Designing a nanobody against a DUF4224 protein

The target is a DUF4224 domain-containing protein from Castellaniella: MPETGILLTRAQLEELTGTKQPARMADWLEQRHWVYEPATRRGEIPRVSRQHFEARMSGKSNTPRRNGPRLDFLTAR

The starting nanobody, numbered sequentially along its chain: QVQLVETGGGLVQPGGSLRLSCTASGFIGIINVGTWYRQAPGKQRELVAVIIGKGGSTNYTDSVRGRFTISRDNTKNMVYLQMNSLKPEDTAVYYCNVDFTDSWGQGTQVTVSS

Backbone model:
């Protein structure tokens, strides 16, 4: 049950996207205009920030700021 | 682009029922997450109900649990909200969403008044 990471876990992405395949996860996110960092190696999940996920889930009309989740992905690595 | 259209709102007496419908177009694939939100005047939009996954697991905010039922029909790319035992505090504009997209429809007004 740890939910403290800055990125969604594999299990959370599986539930969100409805697939266990990382390539299909990325397609799901892209087609729905999510902000995420693509995987650099086969088999790795795409990286979605918990902050971006929570903003989407809350239903606020949040376009990320200019230095929003993509900058967070870069700095969190 | 996903386009969302909410229908089924209206004026109803306390204790009455309404069924809201959400049509998603421009959408590729199967809806994995369906959601309903509402926004009362002067308040922020709040999540009301969610249906997720192939098994259709549901969850609701406490104020509507037992009275509202979310469902979906993936053959038609539709999400529904059955609202029973309506109360004046349910008065709001209701919005649907699919897969937590950043696109929104105009919503449908629900007014519960005697």
């Amino acid at each position: 049950m740890p939910e403290t990471g800055i990125l969604l876990t594999r299990a959370q992405l599986e539930e969100l996207t409805g697939t266990k395949q990382p390539a299909r996860m990325a397609d799901w996110l892209e087609q729905r205009h999510w902000v995420y960092e693509p995987a650099t190696r086969r088999g790795e999940i795409p990286r979605v920030s918990r902050q971006h996920f929570e903003a989407r889930m809350s239903g606020k009309s949040n376009t990320p700021r200019r230095n929003g989740p993509r900058l967070d992905f870069l700095t969190a690595r | 682009q996903v386009q969302l259209v909410e229908t089924g709102g209206g004026l109803v007496q306390p204790g009455g029922s309404l069924r809201l419908s959400c049509t998603a177009s421009g959408f590729i694939g199967i809806i994995n997450v369906g959601t309903w939100y509402r926004q009362a005047p002067g308040k922020q939009r709040e999540l009301v109900a969610v249906i997720i996954g192939k098994g259709g697991s549901t969850n609701y905010t406490d104020s509507v649990r037992g009275r509202f039922t979310i469902s979906r029909d993936n053959t038609k790319n539709m999400v529904y909200l059955q609202m029973n035992s309506l109360k004046p505090e349910d008065t709001a504009v209701y919005y649907c969403n699919v897969d937590f997209t950043d696109s929104w429809g105009q919503g449908t007004q629900v007014t519960v008044s005697s």

All structures and outcomes here come from computer prediction, not from an assay.

1. The first variant makes two CDR1 swaps, I28->T and G29->Y, which are expected to strengthen the complex. Position 28 gives up a faint contact with target R32, while Y29 packs against target Q31 and R32, where glycine made no steady contact. The ring plausibly supplies new packing surface, but the pose also shifts, so neither swap alone gets the credit. This variant becomes the parent sequence.

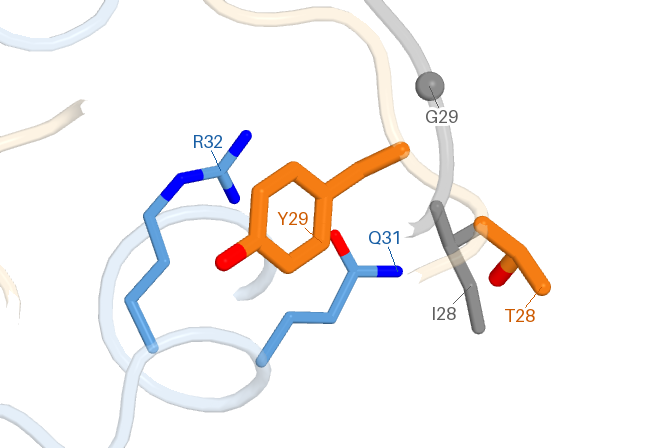
G29->Y and I28->T near target Q31 and R32, with the old binder laid onto the new pose, old side chains gray, new ones orange and target residues blue. Each close-up shows one of several predicted models, with close polar atoms joined by dashes; the text follows the consensus of the predictions, so the two can differ.

2. Under V33->A in CDR1 and I52->Y in CDR2, predicted binding is worse. In the parent, V33 grazes target L16 and I52 rests on target E15 and L74. The variant has no reliable pose, so its contacts cannot tell us why. The parent stays.

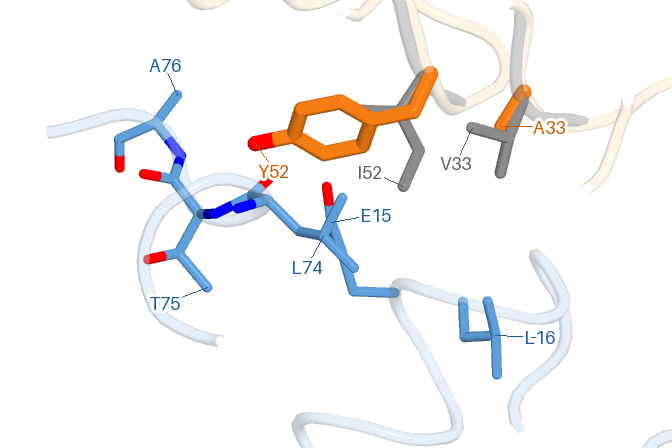
I52->Y and V33->A laid onto the parent's pose, near target E15, L16 and L74.

3. I30->F in CDR1 with V50->D in CDR2: probable impairment. Position 30 loses its backbone hydrogen bond to target R32, and position 50 stops packing against target F73. A carboxylate is a poor partner for an aromatic face, and the bulky F30 may disturb its loop. Both swaps are dropped.

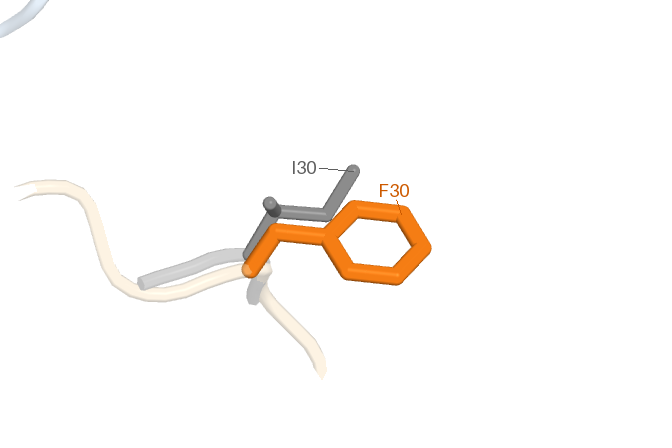
I30->F, with no target residue close enough to draw.

4. With N59->I in CDR2 and D99->W in CDR3, affinity will probably fall sharply. The parent's N59 hydrogen-bonds to the backbone of target F73, while D99 packs against target W28 and R32 and forms a salt bridge with that arginine. Neither new side chain can supply the same polar interaction, which may be why no dependable pose emerges. We keep the parent.

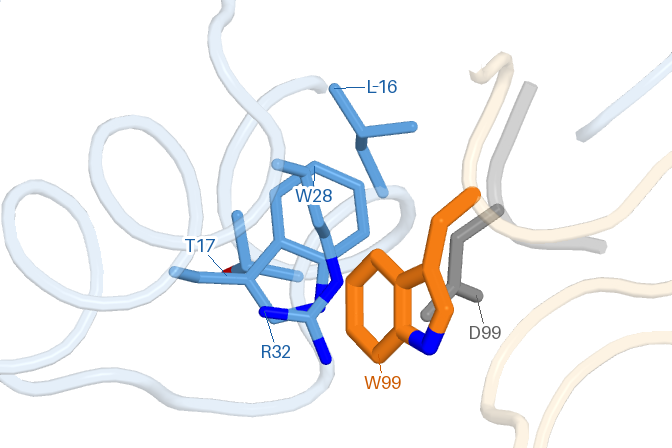
D99->W laid onto the parent's pose, near target W28 and R32.

5. Note that D99->S with F100->L, both in CDR3, is expected to weaken the complex greatly. Serine lacks the charge for the salt bridge, and leucine replaces a ring nestled among target L16, W34, F53, R56, M57 and L74. The pose becomes uncertain, leaving the two effects entangled. Neither swap is kept.

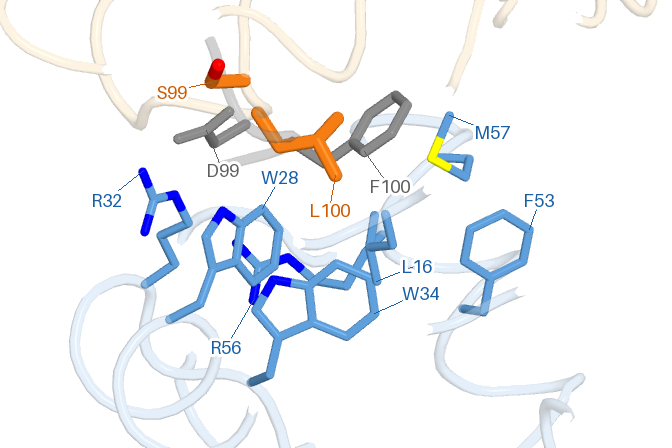
F100->L and D99->S near target W28, R32, W34 and M57.

6. Under V50->N and I52->M in CDR2, modelled binding is worse. These positions had covered target F73, E15 and L74, and the variant cannot be placed with confidence. As in variant 3, a polar residue at 50 may suit F73 poorly, though again it is not tested alone. The parent stands.

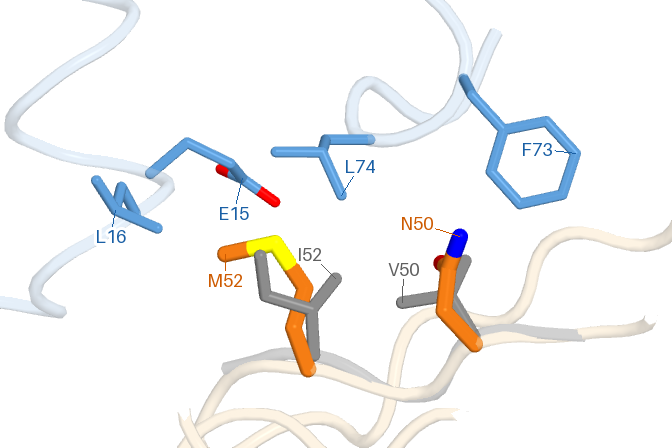
I52->M and V50->N laid onto the parent's pose, near target E15, F73 and L74.

7. V33->W, I52->R and S57->F together: probable improvement. Where valine only brushed target L16, W33 packs against target E15, L16 and L74 and hydrogen-bonds to the backbone of the first two. R52 trades packing for a salt bridge with E15. In CDR2, F57 lies along target L74 to R77, where serine just reached A76. Each change makes chemical sense, though their shares are unknown. All three enter the parent sequence.

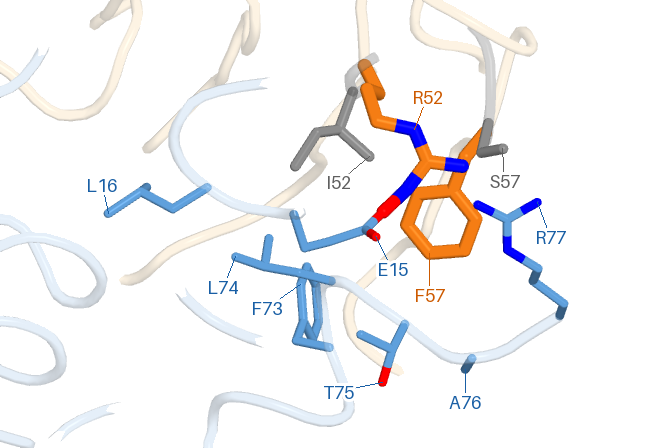
S57->F and I52->R near target E15 and the stretch from F73 to R77.

8. With F100->L alone, affinity will probably decrease. Leucine keeps the backbone hydrogen bond to target R56 and the packing on W34 and M57, and it picks up F53, but it no longer packs against L16, R56 or L74. Binder R52 also loses its salt bridge. The branched side chain may fit this pocket less well and unsettle its neighbours. F100 stays.

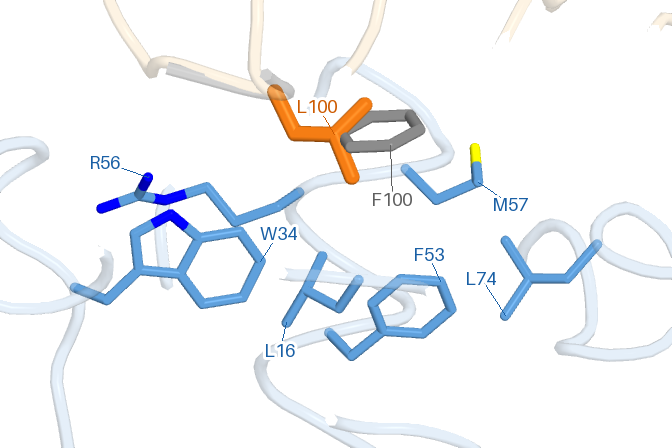
F100->L among target L16, W34, F53, R56, M57 and L74.

9. Note that I30->G in CDR1 is expected to strengthen the complex. The hydrogen bond to target R32 survives, since it uses the binder's backbone. Binder Y29 leaves target Q31 and R32, while binder F27 packs against R32, T28 bonds to Q31 and Q1 bonds to target H33. Glycine probably lets the loop settle differently, consistent with the setback when phenylalanine was tried here. G30 is carried forward.

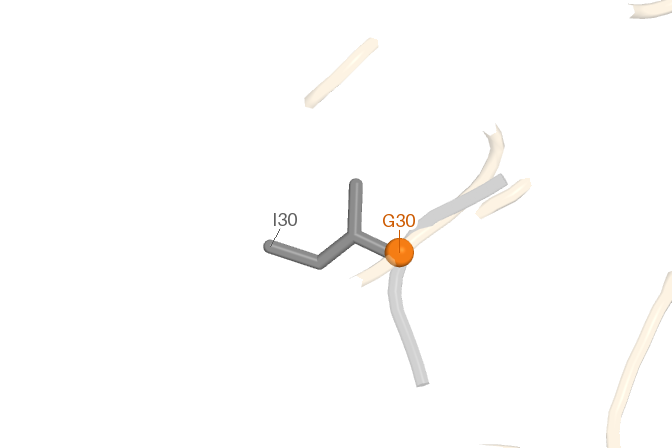
I30->G, with no target residue within drawing range.

10. Under N32->R in CDR1 and G56->W in CDR2, predicted binding is far worse, with no trustworthy pose. Binder N32 had hydrogen-bonded to the backbone of target E15 and L16 and packed against T17, whereas G56 made no steady contact. Arginine may be too long for the asparagine's role, although tryptophan could also strain CDR2. Both are discarded.

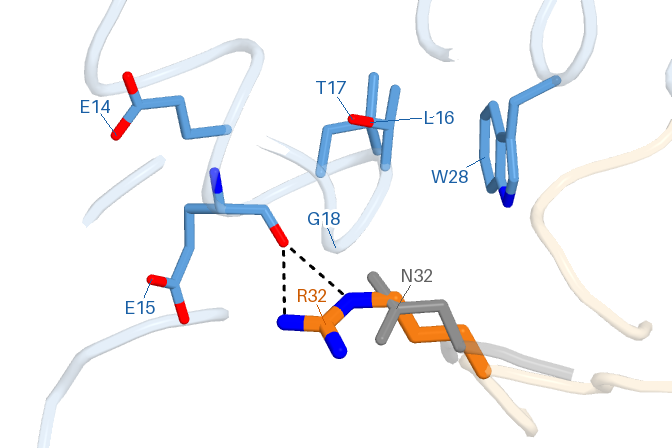
N32->R near target E15, L16 and T17.

11. N59->S in CDR2 with S103->D in CDR3: probable wash. The shorter serine loses both the hydrogen bond and the packing with target F73, while D103 turns a glancing contact with target H33 into a hydrogen bond. Loss and gain may cancel, or both may be minor. The parent is unchanged.

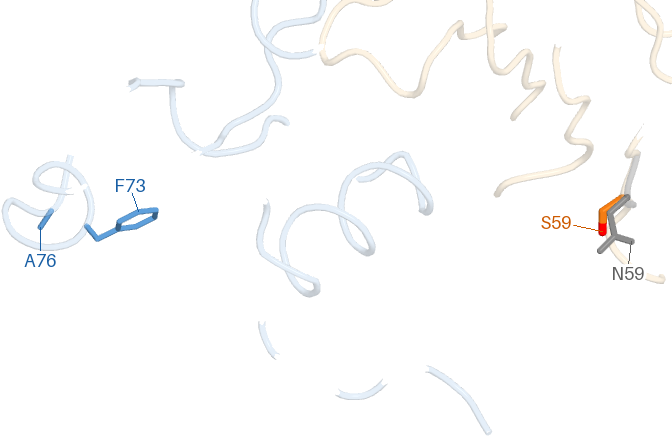
N59->S near target F73 and A76.

12. With G56->I and T101->L, affinity will probably decrease. Position 56 still makes no steady contact, and L101 in CDR3 packs against target R32 as threonine did. These local contacts do not explain the result, though the contacts that Q1, F27 and T28 gained in variant 9 disappear. We keep the parent.

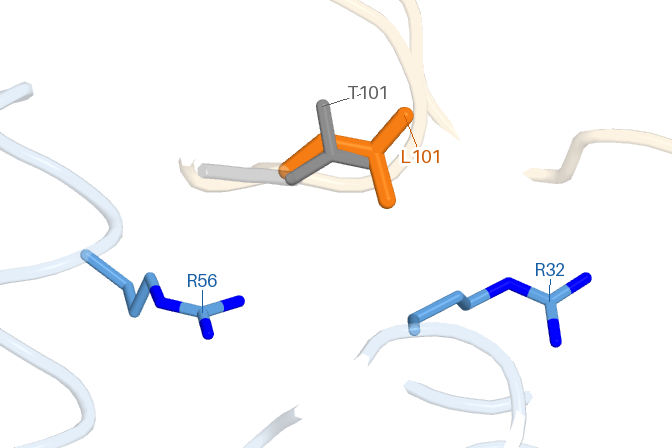
T101->L near target R32 and R56, with the old binder laid onto the new pose.

13. Note that T28->Y, W33->V and F57->N together are expected to weaken the complex severely. The parent's T28 hydrogen-bonds to target Q31 and R32, and the other two swaps remove the aromatic side chains added in variant 7. No reliable pose remains. Lost packing around target L16 and L74 is a plausible cause, but the swaps cannot be separated, and none is kept.

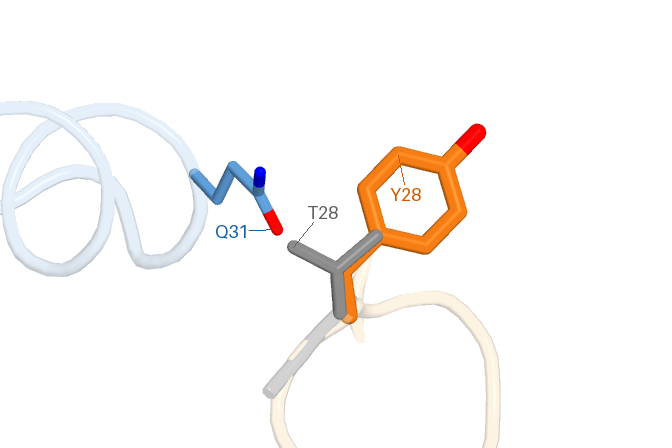
T28->Y beside target Q31.

14. Under F100->Y and T101->Y, computed binding is worse. Y100 keeps the phenylalanine's contacts, and Y101 adds target H33 to its packing on R32. However, binder Q1 and T28 each lose a hydrogen bond, and Y29 leaves target W28. Extra bulk at 101 may disturb CDR1, as variant 12 also suggests, or the hydroxyl at 100 may be costly to bury. The parent stays.

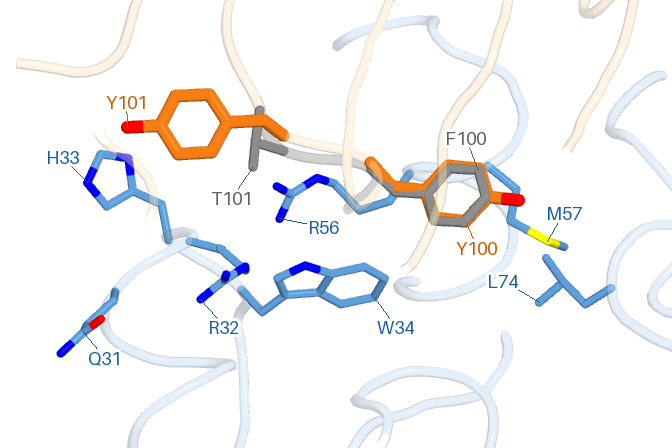
F100->Y and T101->Y near target R32, H33, W34 and M57.

15. F57->I with D99->A: probable severe impairment. The binder gives up the ring lying along target L74 to R77 and the charge paired with target R32, and no dependable pose is found. Both swaps are dropped.

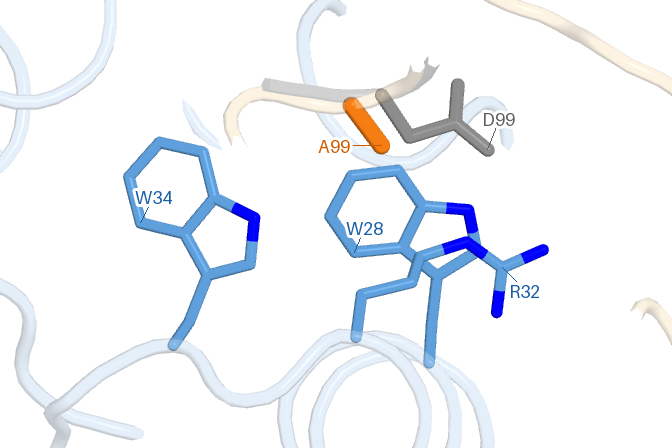
D99->A laid onto the parent's pose, near target W28, R32 and W34.

16. With F57->E and D99->I, affinity will probably fall steeply. The same ring and charge are removed, and the pose is again uncertain. Every replacement of binder D99 so far accompanies a large predicted loss. This points to the salt bridge, although each came with a second swap. The parent stands.

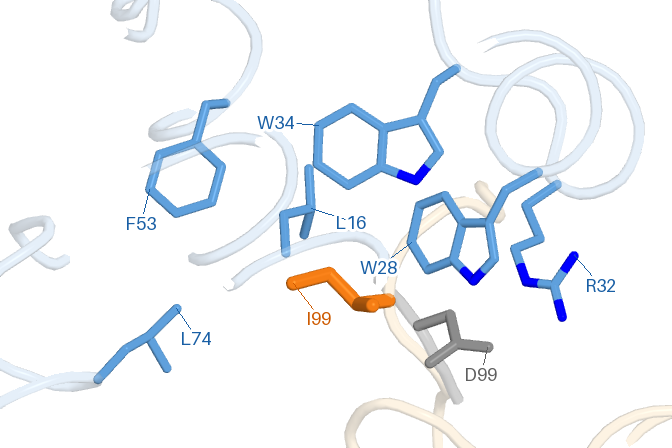
D99->I laid onto the parent's pose, near target W28, R32 and W34.

17. Note that G55->S in CDR2 with F100->M is expected to strengthen the complex greatly. Position 55 makes no steady contact before or after. M100 retains packing on target W34, R56 and M57 and the backbone bond to R56, but leaves L16 and L74. Binder W33 and L47 now pack against target M57. Flexible, unbranched methionine may fit the pocket better, yet leucine gave similar contacts in variant 8, so contacts alone do not explain the gain, and S55 may contribute. Both swaps join the parent sequence.

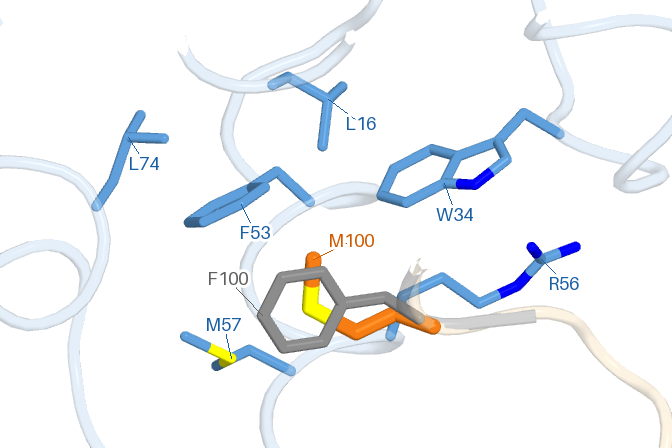
F100->M among target L16, W34, F53, R56, M57 and L74.

18. Under N32->E and D102->Y, predicted binding is far worse, and the variant cannot be placed reliably. Glutamate lacks the amide with which binder N32 can donate hydrogen bonds to the backbone of target E15 and L16, and it brings a like charge near E15. In CDR3, tyrosine replaces an aspartate bonded to target H33. Either could be responsible, and neither is kept.

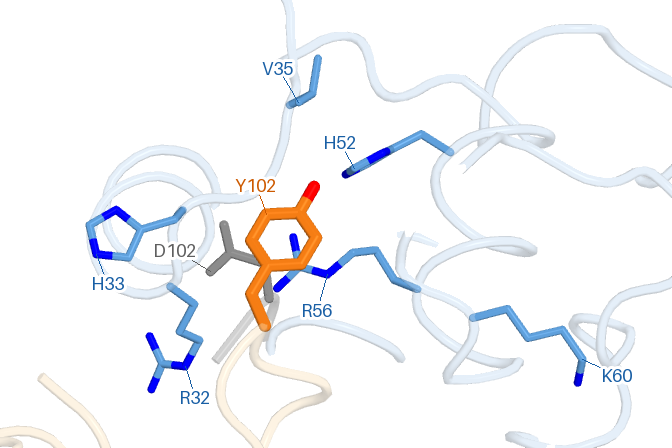
D102->Y near target R32, H33 and R56.

The best design is variant 17, with a confidently modelled interface and far better predicted binding than the start: QVQLVETGGGLVQPGGSLRLSCTASGFTYGINWGTWYRQAPGKQRELVAVIRGKSGFTNYTDSVRGRFTISRDNTKNMVYLQMNSLKPEDTAVYYCNVDMTDSWGQGTQVTVSS

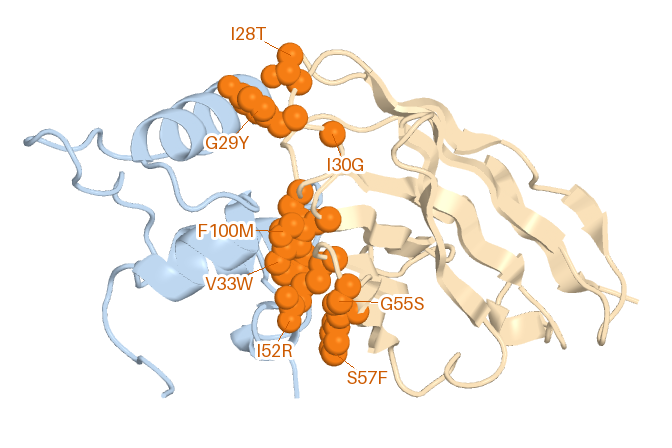
The whole final complex, with the target pale blue, the binder pale orange and side chains that differ from the start as orange spheres.

What does this target want from a binder? Around target R32 and H33, the predictions favor acidic D99 and D102, a small T101, and a CDR1 carrying T28, Y29 and G30, with the tyrosine resting on the target's R24 to W28 helix. At target E15 and L16, they favor hydrogen bonds to the backbone from N32 and W33, plus the positive charge of R52.

The target's hydrophobic surface around W34, M57, F73 and L74 is best met by M100 (tested together with S55), W33 and nonpolar L47 and V50. Aromatic F57 sits by target A76, and framework Y37 and W104 cover the end of the helix near target M57 to G59.

The predictions argue against losing the charge at binder position 99, replacing N32 or the aromatics at 33 and 57, making 50 polar, enlarging 56 or 101, and putting leucine at 100 or a bulky residue at 30. Only the last two rest on single swaps, so the others are less certain.